Editing a minibinder against a galactose-binding domain

The target comes from a Lactobacillales protein containing a beta-galactosidase galactose-binding domain.

Target sequence: MQPSFYRYEFNLDEVEDCFIDLSKFGKGVVFVNQTNIGRFWEVGPTLSLYIPSGFLNVGRNEIVIFETEGTYQPEINLVKAPVYKEMREG

The binder is an 87-residue helical miniprotein.

Starting design: NEEEEEEELTRLMFYIVGGMLILYNAGEDPAELRKIAAALLKRLRKNYSREELREKFRKTVRILRAQGFDVSDEFIEWFERNFLNPQ

Predicted structure:
């Protein structure tokens, strides 16, 4: 896999505090409307990043994921609660 | 056209330099960061000369500093060495 930047553009009718679900990504950093909101890594335990409503716009928004392992997803999900790495009991 | 290409390079460089800066300041393994930089440079050089990348890098450092990012002289030297002269 090659390091890549993935850009996601979307519109919002209203803004509120939320989390970006990063559980399907490998490792990297996230920018919301050119503001860095943190780093992520599939090892966990936290697989999401908090987005304060103040970083979002009513109307057009951009999220850029710098994915150092190149893991691609066709879309992203904004969710209401943090996402954590699931522990499995065999 | 050249205006669209200039805007695209400016946007690319913001995210590349900004992303590498965040990882560098976080203490990521230098050997891994060199691999990332080398891969990104190889792809950028398909469309941009080394001179264009140097000029844009210096402009991007100014933009990042103006926005409050902690861009040290050590990072600049490290990025120039690894981004411009990969092994």
């Amino acid at each position: 896999m090659q390091p890549s930047f993935y850009r996601y553009e979307f519109n919002l009718d209203e803004v509120e505090d939320c989390f970006i679900d990063l559980s399907k990504f490998g490792k990297g950093v996230v920018f919301v409307n050119q503001t860095n909101i943190g780093r992520f890594w599939e090892v966990g335990p936290t697989l999401s990043l908090y987005i304060p409503s103040g970083f979002l716009n009513v109307g057009r928004n951009e999220i850029v994921i710098f994915e150092t392992e190149g893991t691609y997803q066709p879309e992203i999900n904004l969710v209401k609660a943090p996402v954590y790495k699931e522990m499995r009991e065999g | 056209n050249e205006e669209e290409e200039e805007e695209e390079l400016t946007r690319l460089m913001f995210y590349i330099v900004g992303g590498m800066l965040i990882l560098y300041n976080a203490g990521e393994d230098p050997a891994e960061l060199r691999k990332i930089a080398a891969a990104l440079l190889k792809r950028l050089r398909k469309n941009y000369s080394r001179e264009e990348l140097r000029e844009k890098f210096r402009k991007t450092v100014r933009i990042l500093r103006a926005q409050g990012f902690d861009v040290s002289d050590e990072f600049i030297e490290w990025f120039e060495r690894n981004f411009l002269n990969p092994q």

The site is a face of strands bearing the target's F5, V29, F31, V64 and F66, along with its polar K27, N36, R39 and E62 and loop residues such as P3, Q34 and T68. All structures and outcomes here are computed predictions about the interface, not measurements.

Every edit is to the binder. Each design is made from, and compared with, the template: the best design so far, initially the starting one.

What happens with F to L at position 14, Y to V at 15 and R to Y at 43? Prediction: binding is greatly reduced. In the template's first helix, F14 touches target F31 and Q34, while Y15 lies against target F5, F31 and V64 and hydrogen-bonds to E62. Binder R43, in the second helix, bonds to the backbone of target P3. The edited binder has no reliable placement, perhaps because smaller side chains cannot cover the aromatic patch.

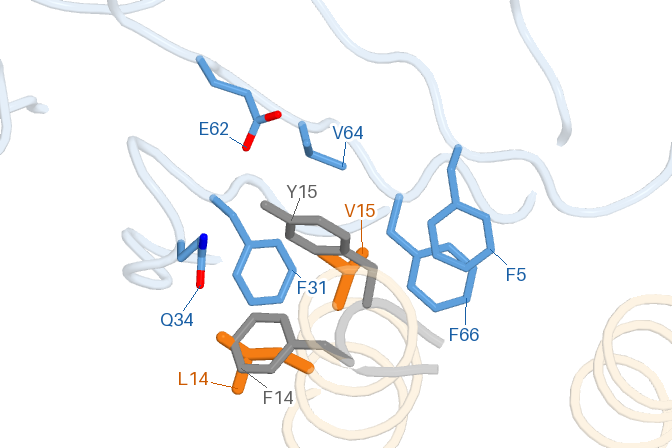
Y to V at 15 and F to L at 14 near target F5, F31, Q34 and E62, with old side chains gray, new ones orange and target residues blue. In every panel, a dashed line is a polar contact in that particular model; only those that persist from model to model count as bonds in the text.

What about R to P at position 34 and T to S at 60? Prediction: binding is reduced. Neither position steadily touches the target, before or after. Proline may disturb the second helix, where binder A39 loses target P3, although binder L12 gains target F5.

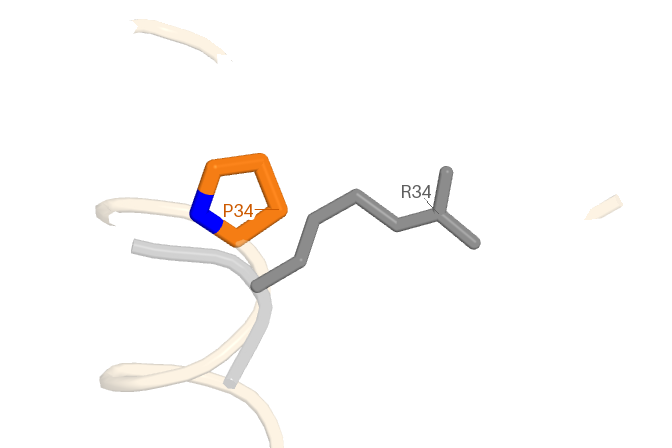
R to P at 34, with no target residue near enough to draw.

How do Y to L at position 15, G to R at 18 and R to Y at 43 fare? Prediction: a large reduction in binding. No dependable complex emerges. Binder G18 only grazes target F31, and arginine may not fit there, but the design also gives up the ring and hydroxyl of binder Y15 and the charge of R43.

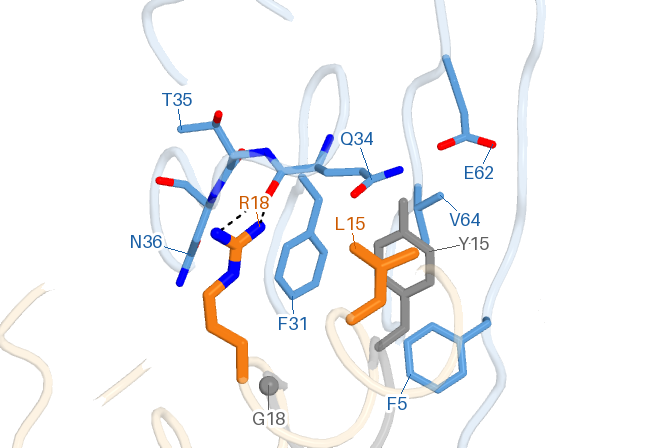
Y to L at 15 and G to R at 18 near target F5, F31, N36 and E62.

What follows from G to A at position 19, I to L at 36 and F to Y at 69? Prediction: binding is improved. Where glycine scarcely reached the target, binder A19 rests on target F5 and F66, plausibly filling a hydrophobic gap. Binder L36 keeps isoleucine's partners, target P3, F66 and T68. In a binder loop, Y69 newly touches target N36 and hydrogen-bonds to the backbone there and at Q34. The edits share the credit, and this design becomes the template.

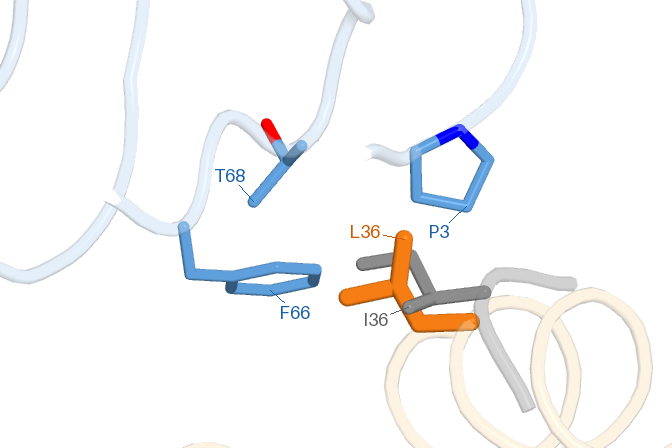
I to L at 36 beside target P3, F66 and T68.

What do I to V at position 16 and Y to I at 69 do? Prediction: they greatly reduce binding. Binder V16 still touches target F5, but I69 loses tyrosine's hold on target Q34 and N36, a likely cost. Binder Q67 picks up a bond to the Q34 backbone, while packing thins around target F31, R39 and P3.

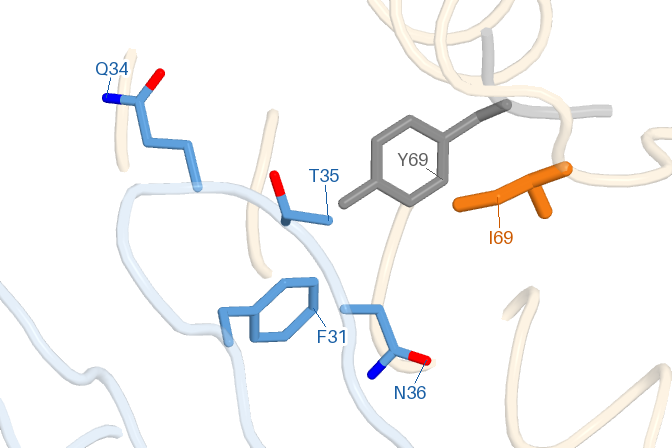
Y to I at 69 near target F31, Q34 and N36.

And R to M at position 11, L to Q at 36 and Y to F at 69? Prediction: binding is sharply reduced. Methionine removes a possible repulsion from target R7, but also a salt bridge to target E62. Polar Q36 on the binder loses target F66. Binder F69 still touches target N36 but has no hydroxyl for the backbone bonds. Any of these losses could matter.

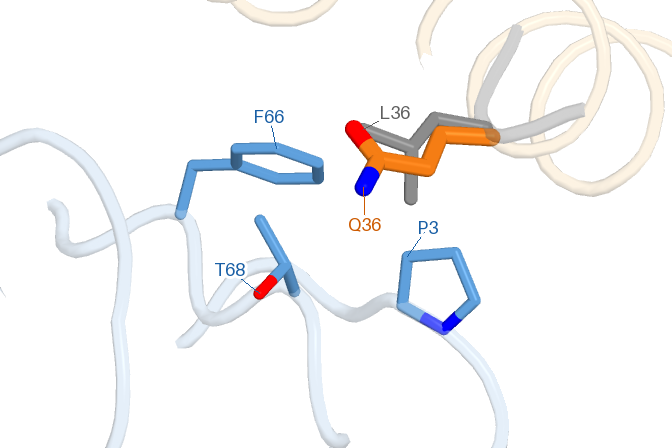
L to Q at 36 beside target P3, F66 and T68.

What comes of E to Q at position 28 and L to H at 40? Prediction: binding is much reduced. Binder E28, in the loop after the first helix, forms salt bridges with target K27 and R39, which neutral glutamine cannot. Binder L40 sits against target P3, F5 and F66; histidine keeps F5 and bonds to the P3 backbone but loses F66. The new bond seems poor compensation.

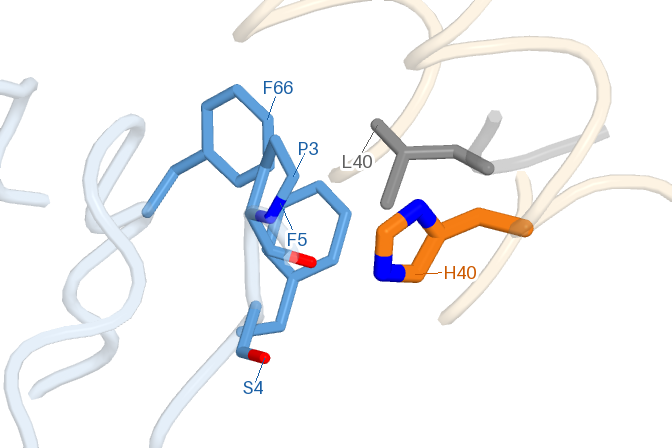
L to H at 40 near target P3, F5 and F66.

How does the binder take Y to P at position 15, I to F at 16 and A to P at 26? Prediction: binding is heavily reduced. The template's contacts here run from target F5 to R39, and the new design finds no settled position. Both prolines fall in the first helix and may distort it.

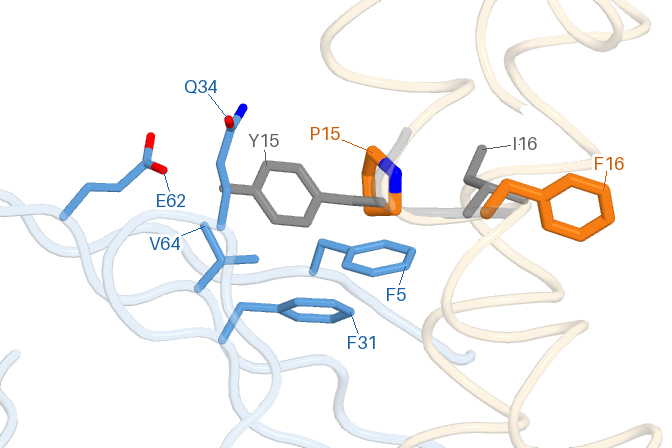
Y to P at 15 and I to F at 16, laid onto the template's pose near target F5, F31 and E62.

What about F to W at position 14, Y to F at 15 and E to M at 28? Prediction: reduced binding. Binder W14 adds target F31 to its contact with Q34. Binder F15 preserves the ring packing but loses the bond to target E62. Binder M28 trades salt bridges for contact with target K27 and W41, and binder E32 now pairs with K27. The lost polar interactions may outweigh the gains.

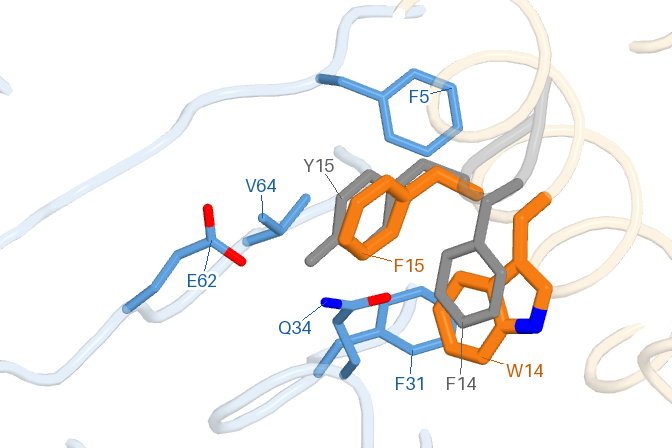
Y to F at 15 and F to W at 14 near target F5, F31, Q34 and E62.

What happens with L to M at position 23, L to Q at 40 and R to Y at 43? Prediction: binding is reduced. Binder M23 keeps target F66 but loses V29 and R39. Binder Q40 stays against target F5 and F66 and bonds to the P3 backbone, though an amide probably suits those rings less well. Binder Y43 abandons arginine's bonds to target Q2 and P3.

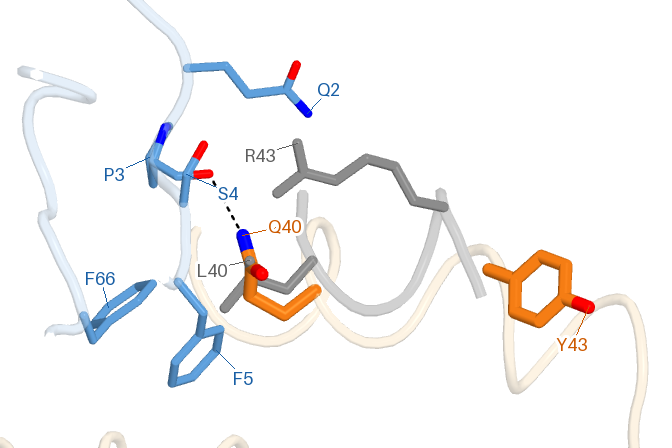
L to Q at 40 and R to Y at 43 near target Q2, P3, F5 and F66.

How do F to W at position 14 and I to T at 22 fare? Prediction: they improve binding. The larger ring of binder W14 reaches target F31 as well as Q34. Binder I22 lay against target V29, F31, N36 and R39; T22 touches V29 and G38 and hydrogen-bonds to N36. Threonine's methyl and hydroxyl seem suited to this partly polar spot, though neither edit is tested alone. Both enter the template.

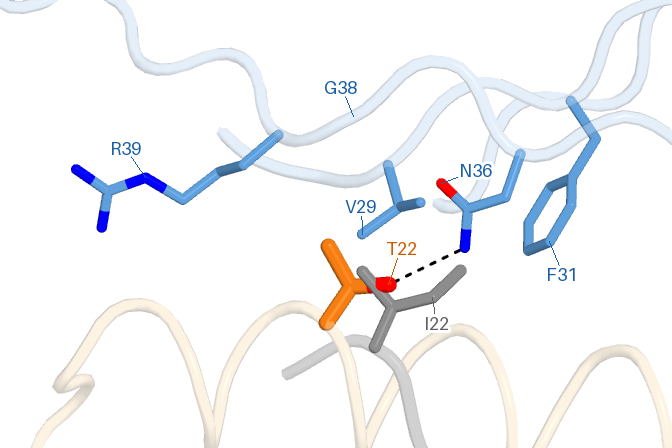
I to T at 22 among target V29, F31, N36, G38 and R39.

What follows from E to M at position 6, E to D at 28 and W to M at 78? Prediction: binding is essentially unchanged. The shorter binder D28 retains the salt bridges to target K27 and R39, and positions 6 and 78 have no steady target contact. The template stays as it is.

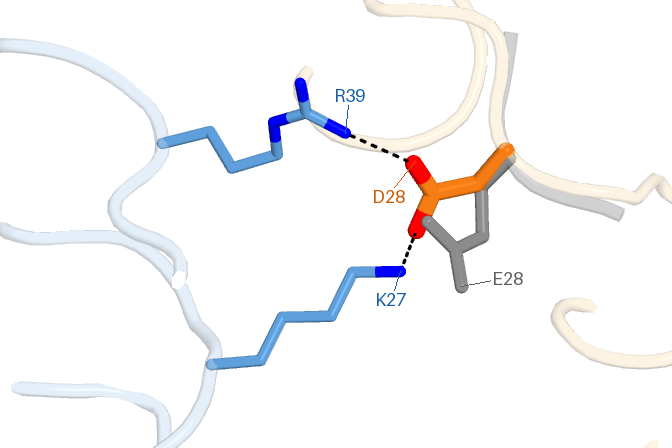
E to D at 28 beside target K27 and R39.

What do Y to A at position 15, L to F at 36 and R to V at 43 do? Prediction: binding is greatly reduced. Binder A15 reaches only target F5, giving up F31, V64 and E62, which is probably the main cost. Binder F36 exchanges target P3 for F66, and V43 loses arginine's faint contact with target Q2 and P3.

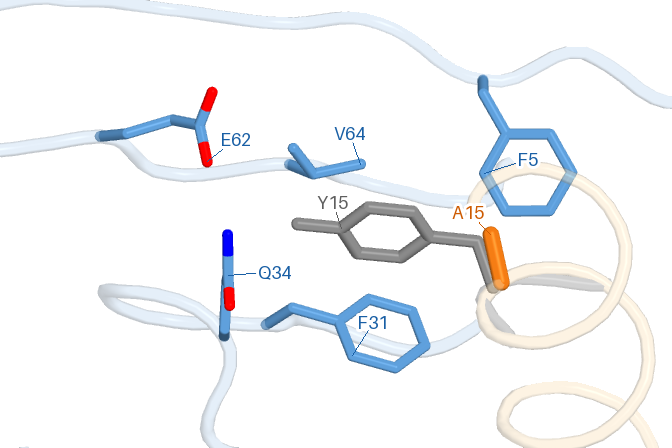
Y to A at 15 near target F5, F31, E62 and V64.

And A to G at position 19, A to Q at 26 and L to W at 40? Prediction: a steep reduction in binding. Without its methyl, binder position 19 only brushes the hydrophobic face. Binder Q26 keeps target R39, and W40 adds target S4 to leucine's partners. Binder W14, however, loses target F31 and Q34, suggesting that the binder has shifted.

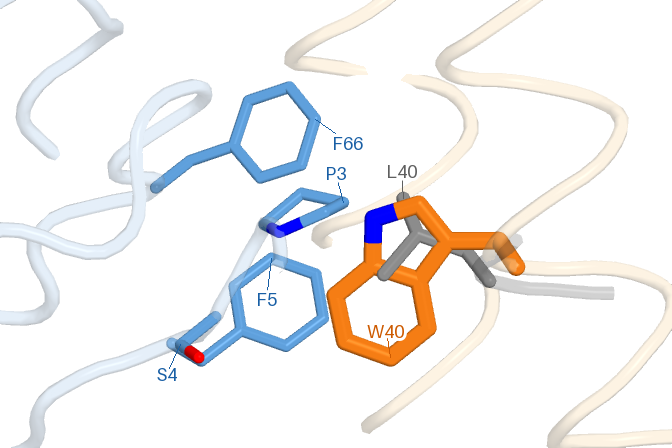
L to W at 40 beside target P3, S4, F5 and F66.

What comes of Y to S at position 15, A to D at 19 and Y to T at 69? Prediction: binding is severely reduced. No trustworthy arrangement is found. Both binder tyrosines lose their reach, and aspartate would put a charge where alanine meets target F5, V29 and F66, probably at a high desolvation cost.

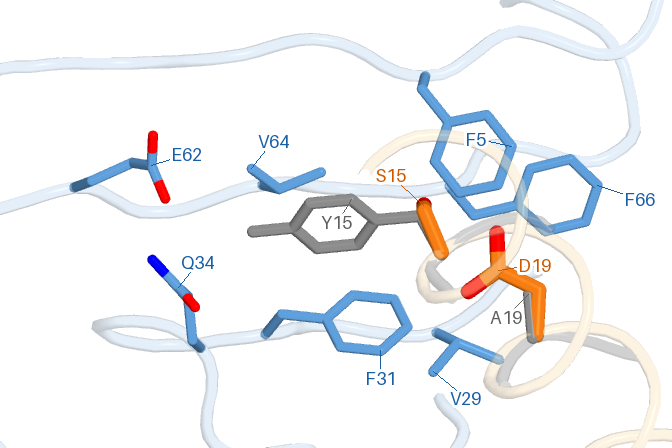
Y to S at 15 and A to D at 19, laid onto the template's pose near target F5, V29, F31 and F66.

What about Y to I at position 15 and E to P at 28? Prediction: binding is much reduced. The docking is too uncertain to assign contacts. Isoleucine cannot hydrogen-bond to target E62, nor proline form salt bridges with target K27 and R39, so two separate anchors are presumably weakened.

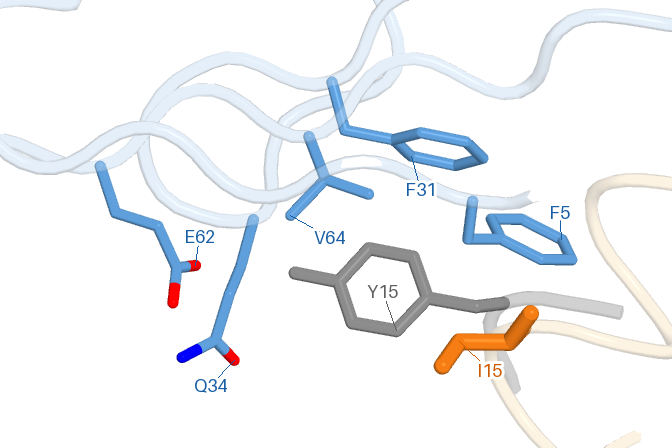
Y to I at 15, laid onto the template's pose near target F5, F31, E62 and V64.

How do W to T at position 14, Y to H at 15 and A to S at 19 fare? Prediction: they strongly reduce binding. Again the binder has no clear placement. Each edit puts a more polar side chain against the patch around target F5 and F31, which likely prefers hydrophobic cover.

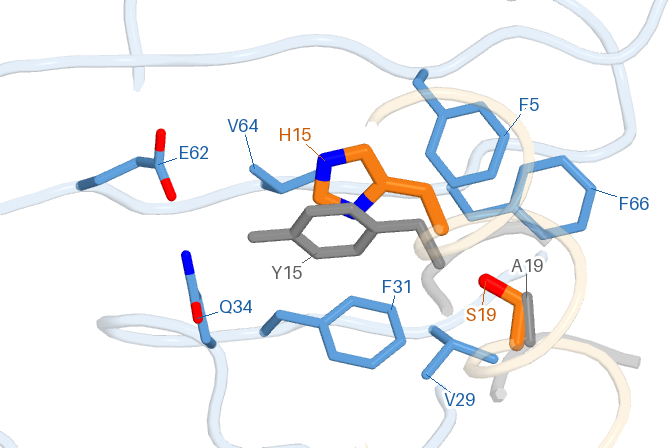
Y to H at 15 and A to S at 19 near target F5, V29, F31 and F66.

What happens with A to S at position 19, T to V at 22 and E to D at 28? Prediction: binding is reduced. Binder S19 keeps target F5 and F66 but loses V29. Binder V22 resembles threonine in shape but cannot hydrogen-bond to target N36. Since D28 keeps its salt bridges, the other edits are the likelier causes.

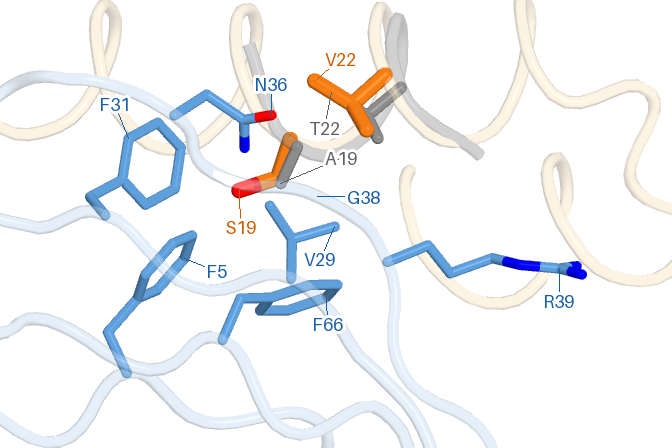
A to S at 19 and T to V at 22 near target V29, N36 and F66.

What follows from E to D at position 28, L to M at 53 and F to M at 79? Prediction: improved binding. Binder D28 still pairs with target K27 and R39, and the methionines, in the third and fourth helices, make no steady target contact. Elsewhere, binder W14 trades its packing for a bond to the target Q34 backbone, the binder G18 backbone bonds to target N36, and binder M20 leaves target F66. The edited residues' contacts do not explain the gain; subtle repacking is possible. All three edits are kept.

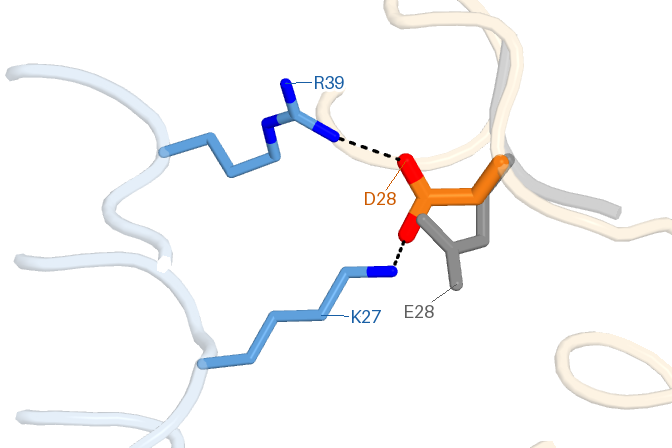
E to D at 28 beside target K27 and R39.

This design is the best overall, with a confidently modelled interface and predicted binding greatly improved over the start. It carries the edits to W14, A19, T22, D28, L36, M53, Y69 and M79.

Final design: NEEEEEEELTRLMWYIVGAMLTLYNAGDDPAELRKLAAALLKRLRKNYSREEMREKFRKTVRILRAQGYDVSDEFIEWMERNFLNPQ

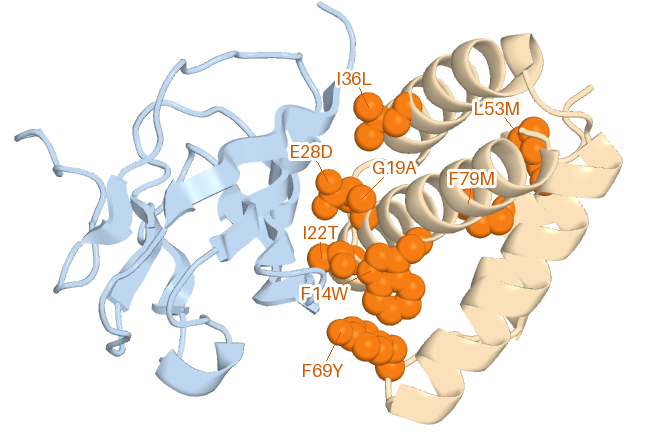
The final complex, with the target pale blue, the binder pale orange and side chains that differ from the start as orange spheres.

What does this target want? With edits always made in groups, single preferences are inferences. The predictions favor tyrosine at binder position 15, covering target F5, F31 and V64 while bonding to E62; every design replacing it fares worse, phenylalanine least so. Around it they favor tryptophan at 14, glycine at 18, alanine at 19, and hydrophobic I16, L23, L36 and L40 over the surface around target F5 and F66.

At the polar edges, they favor binder T22 for target N36, an acid at 28 for target K27 and R39, and R43 for the target P3 backbone. Tyrosine at 69 also accompanies the better designs, although it makes no steady contact in the final complex. The predictions discourage prolines in the helices, polar or charged side chains at 19, 36 and 40, and removing the charge at 28.